# Side-chain edits to a minibinder against a lipocalin-like protein

The target is a lipocalin-like domain-containing protein from the fungal order Sordariales, and the sequence used here may be a single domain of it.

Target sequence: MVKSTDLIASLAGTYSLLNNTVTNLTTSAPLPSTWGTSPSGLLTYTRYGHMSAVMSATHPPWRPTDIRWPPKDSDPPTSWELVGRHSMSYAGPFALNASVANTEREGQLLHGPIVAASVPVMIGETQARNYAVVEEGDEVLLNVWLVSQGLRSEVWWKRIVKG

The binder is a helical miniprotein of 72 residues.

Starting sequence: SVADARDELSILLQKFPPENQEKMLDLLKDEGAAMYARAYNKAMAALAAHGGKKSQEEIFQSVLAKVRKEIQ

The site lies mostly on the target's strands, where the nonpolar A132, V134, L141 and W156 sit among the polar N143 and the charged E106, E136, E139, R152 and E154. A target loop adds L25 and S28. The starting binder meets the strands mainly through helix 3, while helix 1 reaches the loop and helix 4 supplies a salt bridge.

All structures and outcomes here are computational predictions, untested by experiment. Each step edits the parent, meaning the best design so far, and is compared with it.

## Step 1: A45K

A45K, in helix 3, ranks far lower than the parent. The binder's alanine rests against target V134 and W156, whereas the lysine variant cannot be placed on the target with confidence. A long, charged side chain probably fits poorly in a nonpolar space that suits a methyl group. The parent keeps A45.

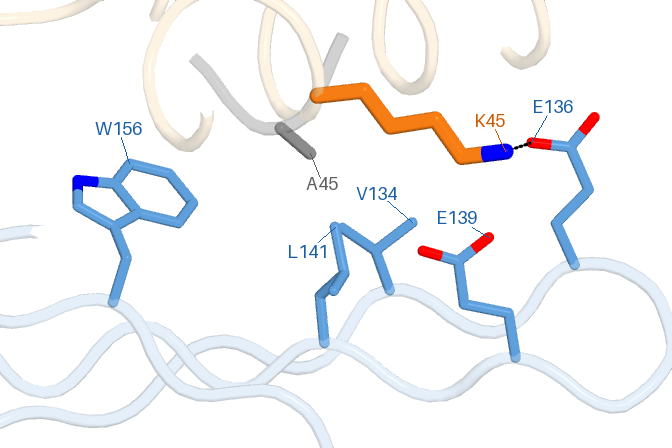
A45K near target V134, L141 and W156, with the old side chain in gray, the new one in orange and target residues in blue. Dashes in these pictures mark polar contacts in a single prediction; the text counts only contacts that most of the models share.

## Step 2: Y40D

Y40D, in helix 3, is predicted to impair binding severely and is dropped. The tyrosine lies against target R152 and E154 and hydrogen-bonds to both. With aspartate, no reliable binding arrangement emerges. It is likely too short to replace those contacts, and its charge may repel target E154.

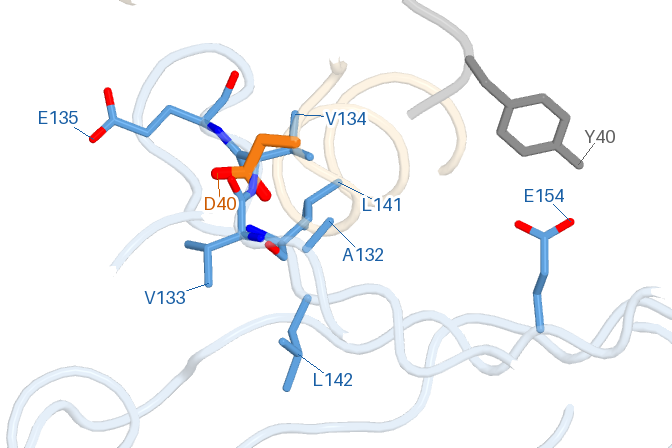
Y40D laid onto the parent's pose, with target residues including V134, L141 and E154.

## Step 3: I11T

I11T, in helix 1, is far inferior by the score, so I11 stays. Isoleucine touches L25 and S28 of the target loop. Threonine keeps the contact with S28 and adds a hydrogen bond to it, but loses L25. The polar bond apparently does not make up for the lost nonpolar fit.

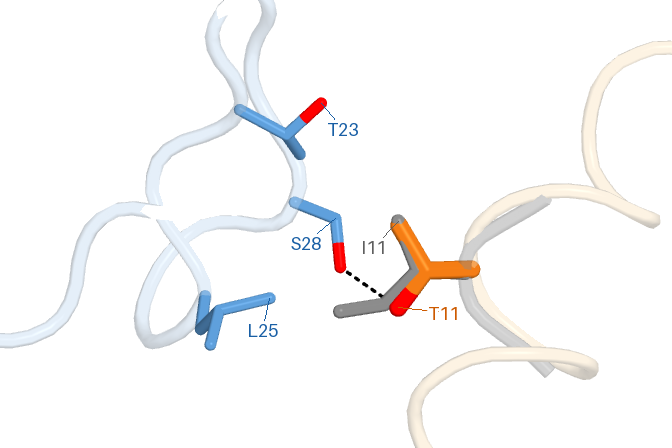
I11T beside target T23, L25 and S28.

## Step 4: I11W

I11W is computed to be strongly unfavorable and is set aside. Isoleucine's packing against target L25 and S28 gives way to an uncertain placement of the whole binder. Tryptophan is also hydrophobic, which suggests that size and shape matter beside this loop.

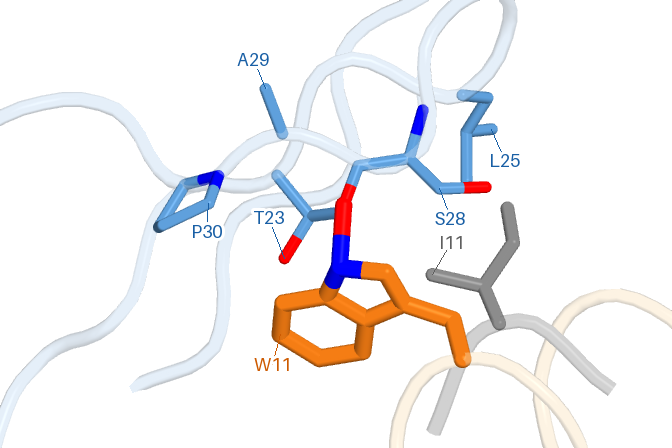
I11W with target T23, L25, S28, A29 and P30.

## Step 5: E70Y

With E70Y, in helix 4, the design ranks far lower. The glutamate has no persistent target contact in this parent, yet the tyrosine variant has no dependable docked position. The contacts do not explain this result. The binder keeps E70.

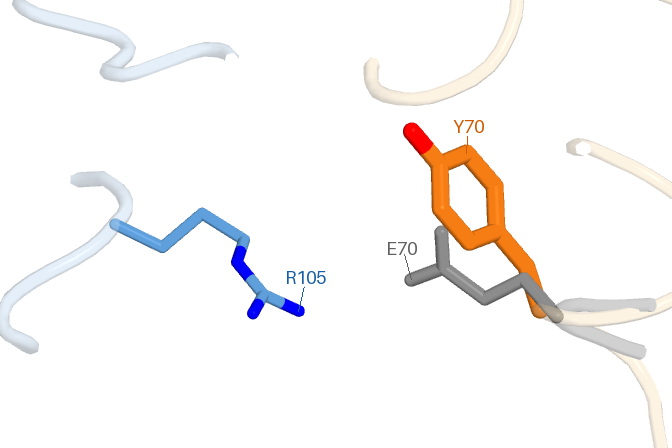
E70Y shown with target R105.

## Step 6: A45R

A45R is expected to reduce affinity sharply and is not kept. Alanine's fit against target V134 and W156 is replaced by a complex too uncertain to interpret. Like lysine, arginine is long and costly to remove from water, and there is probably too little room for it here.

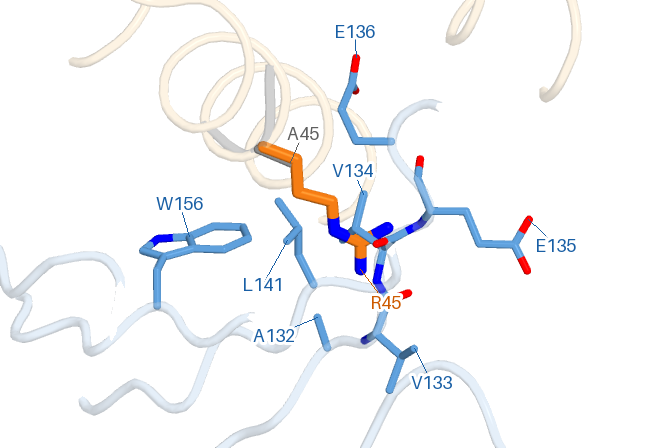
A45R laid onto the parent's pose, with target residues including V134, E136 and W156.

## Step 7: N41H

N41H, in helix 3, is markedly inferior by the score. The asparagine sits against target A132 and W156 and hydrogen-bonds to target N143. Histidine leaves the binder's position unresolved. Its ring can form hydrogen bonds, but perhaps not with the geometry of the smaller amide. N41 stays.

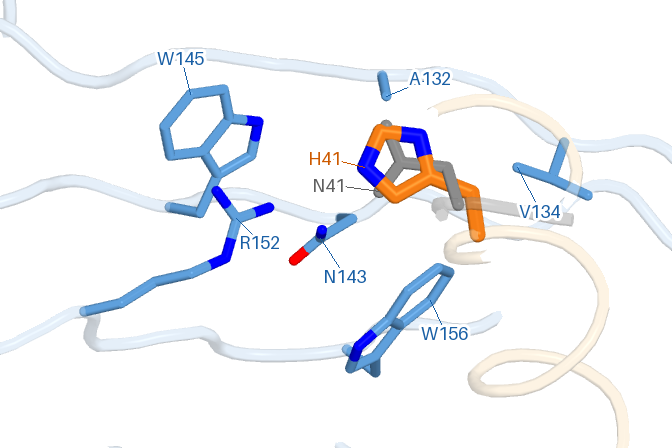
N41H among target A132, V134, N143 and W156.

## Step 8: N41L

N41L is predicted to impair binding greatly and is discarded. The variant yields no trustworthy pose. Leucine resembles asparagine in outline, but its side chain cannot hydrogen-bond to target N143, so the polar amide seems to matter beyond simply filling the space.

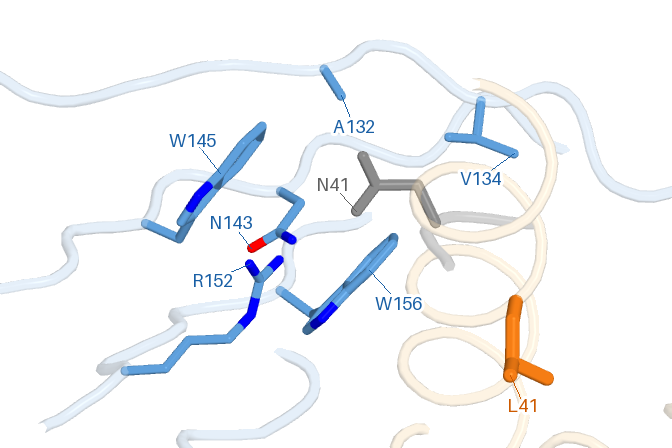
N41L laid onto the parent's pose, with target A132, N143 and W156.

## Step 9: K66E

The charge reversal K66E, in helix 4, is computed to be highly unfavorable. Lysine forms a salt bridge with target E136, and with glutamate the binder has no well-defined placement. Turning an attractive pair into neighboring negative charges is a plausible cause. K66 is retained.

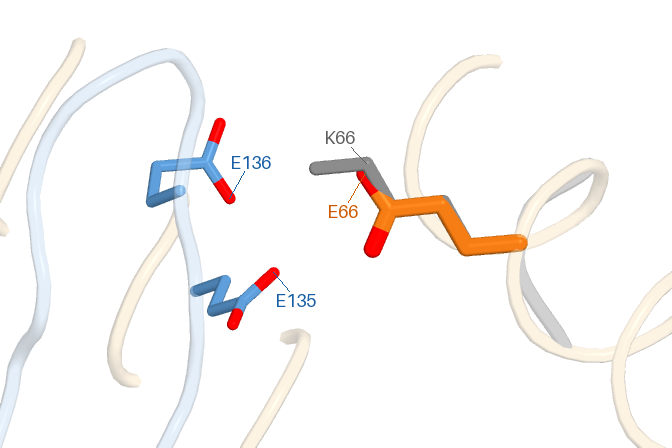
K66E laid onto the parent's pose, with target E135 and E136.

## Step 10: M44Y

M44Y, in helix 3, ranks far lower, leaving the parent unchanged. Methionine lies against target W156. Tyrosine does too, and adds a hydrogen bond to target N19, so the contacts alone do not account for the drop. The rigid, bulky ring may be harder to accommodate.

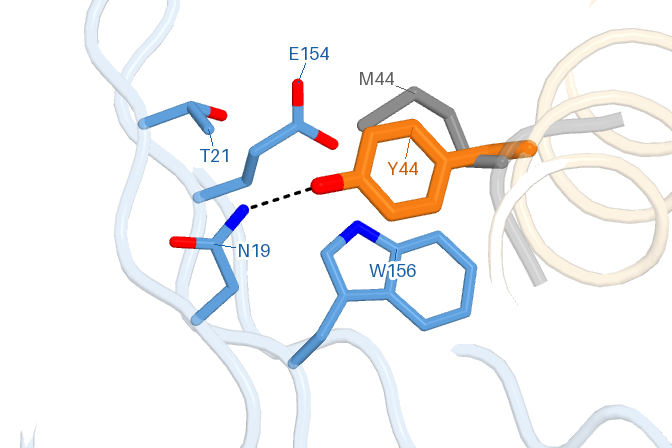
M44Y with target N19, T21, E154 and W156.

## Step 11: A49I

A49I, in helix 3, is predicted to improve binding greatly, and the variant becomes the parent. Alanine touches only target E136, while isoleucine also reaches target E139 and L141. The larger side chain probably fills spare room against the leucine and the nonpolar stems of the glutamates. The gain comes even though binder N41 loses contact with target A132 and binder K42 now lies near the like-charged target R105.

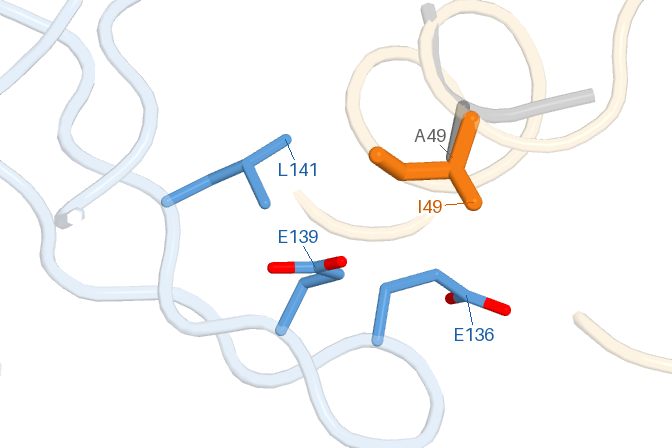
A49I with target E136, E139 and L141.

## Step 12: N41H

On the parent carrying I49, N41H again ranks far lower and is dropped. This time the histidine can be placed: it touches target A132 and V134, but lacks asparagine's hydrogen bond to target N143 and its packing against W156. Those losses appear to outweigh any relief from binder K42 no longer being close to target R105.

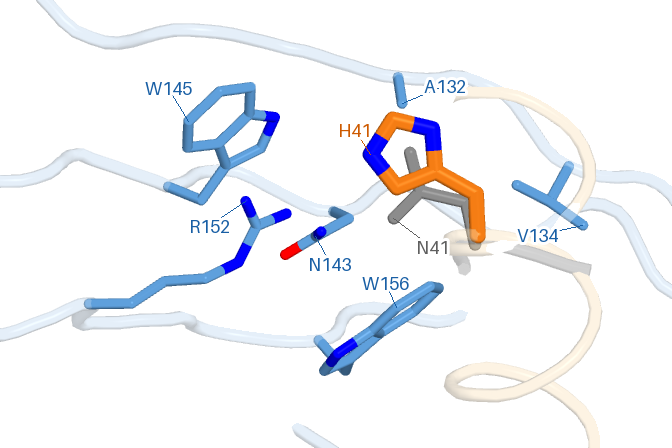
N41H with target A132, V134, N143 and W156.

## Step 13: N41Y

N41Y is expected to reduce affinity greatly, so N41 remains. Where asparagine engages target N143 and W156, tyrosine gives no credible docking. Its ring is probably too large for the space, and its hydroxyl too far from the backbone to stand in for the amide.

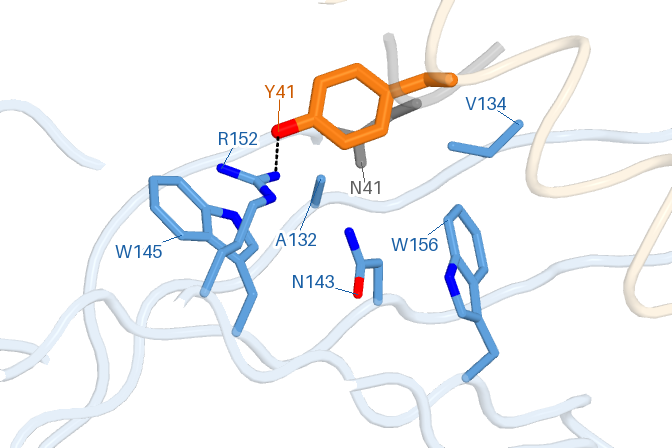
N41Y near target N143, W145 and W156.

## Step 14: A48I

A48I, in helix 3, is superior by the score and joins A49I in the parent. Alanine only grazes target L18, N19 and L141, whereas isoleucine settles against target W156. Added nonpolar contact with the indole ring is a likely reason for the gain. Elsewhere, binder N41 regains target A132, and target R105 loses both its like-charge proximity to binder K42 and a salt bridge that binder E70 makes in the preceding parent.

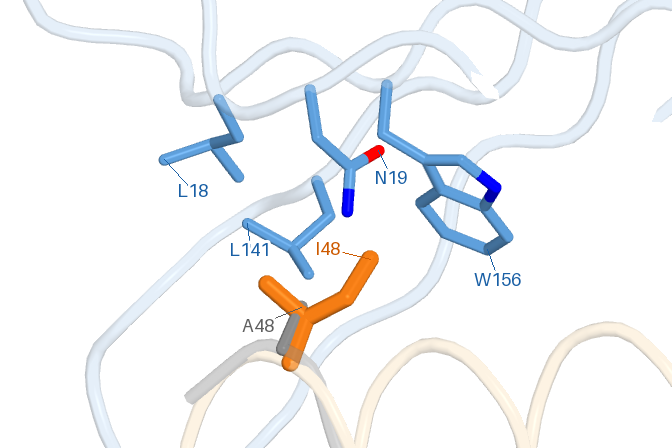
A48I with target L18, N19, L141 and W156.

## Step 15: I11Y

I11Y is computed to be unfavorable and is not carried forward. Tyrosine touches target T23 and S28 and hydrogen-bonds to the S28 backbone, but gives up isoleucine's contact with target L25. As with threonine, a new hydrogen bond seems a poor trade for packing against that leucine.

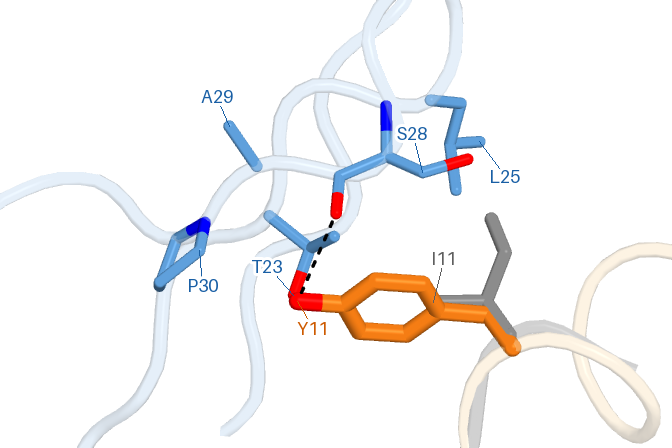
I11Y beside target T23, L25 and S28.

## Step 16: N41L

On the parent carrying I48 and I49, N41L is far inferior by the score and is rejected. Asparagine's contacts with target A132, N143 and W156 disappear, and leucine finds no lasting partner. The binder also shifts: its E8 and I11 leave target L25, and its R38 loses a salt bridge with target E106. This suggests that N41 helps align the wider interface.

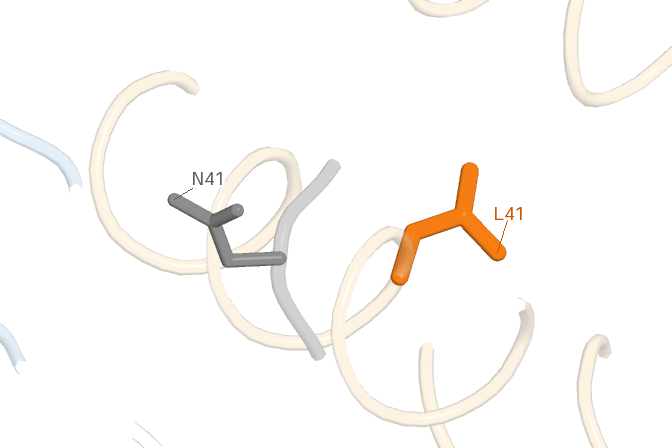
N41L with the parent binder laid onto the variant's pose, and no target residue near enough to be drawn.

## Step 17: M44T

M44T ranks about level with the parent, which keeps M44. Threonine lies against target W156, as methionine does. Taken with M44Y, this suggests that the position accepts a smaller side chain more readily than a bulky aromatic one.

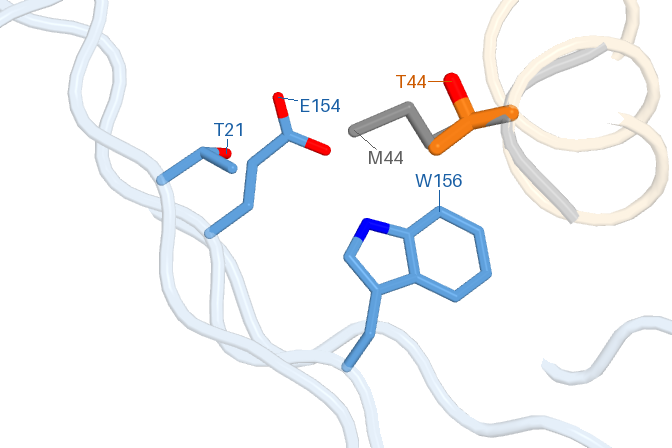
M44T with target T21, E154 and W156.

## Step 18: A45M

A45M is predicted to impair binding severely, and A45 stays. Alanine nestles against target V134 and W156, while methionine leaves the complex poorly defined. Methionine is uncharged, so size is the simplest explanation that also covers lysine and arginine here.

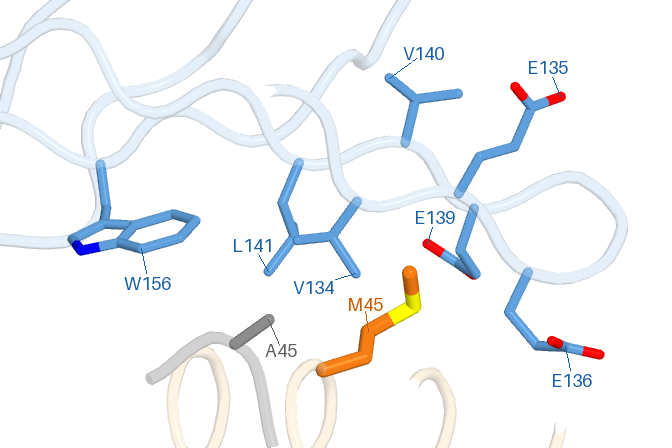
A45M near target V134, E136, L141 and W156.

## The resulting design: A48I and A49I

The best design is the one from step 14. It differs from the start by A48I and A49I, ranks far higher, and has a confidently predicted interface.

Final sequence: SVADARDELSILLQKFPPENQEKMLDLLKDEGAAMYARAYNKAMAALIIHGGKKSQEEIFQSVLAKVRKEIQ

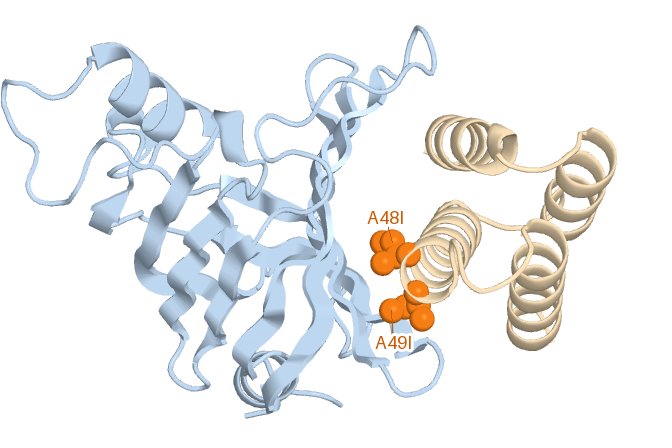
The whole final complex, with the target in pale blue, the binder in pale orange and the side chains of binder I48 and I49 as orange spheres.

## What this target wants from a binder

The predictions favor a helix 3 closely fitted to the surface around target W156. Binder position 45 does best as a small alanine against target V134 and W156. Position 41 does best as asparagine, whose hydrogen bond to target N143 none of the tested replacements reproduces. Positions 48 and 49 have room for more, and favor isoleucine over alanine, reaching target W156 and the E136, E139 and L141 patch respectively. Position 44 takes methionine or threonine about equally well.

Around this center, the predictions favor keeping binder Y40 against target R152 and E154, binder I11 against target L25, and the positive binder K66 opposite target E136. Binder E8 and R38 form salt bridges with target R152 and E106 respectively, and binder H50 hydrogen-bonds to target E136, though no edit tests their contributions.

In the binder, the predictions argue against long side chains at 45, aromatic rings at 11, 41 and 44, leucine at 41, threonine at 11, and acidic residues at 40 and 66. An extra hydrogen bond is no assurance of a higher rank, as I11T, I11Y and M44Y show, and E70Y shows that even a position without a steady target contact can be costly to change.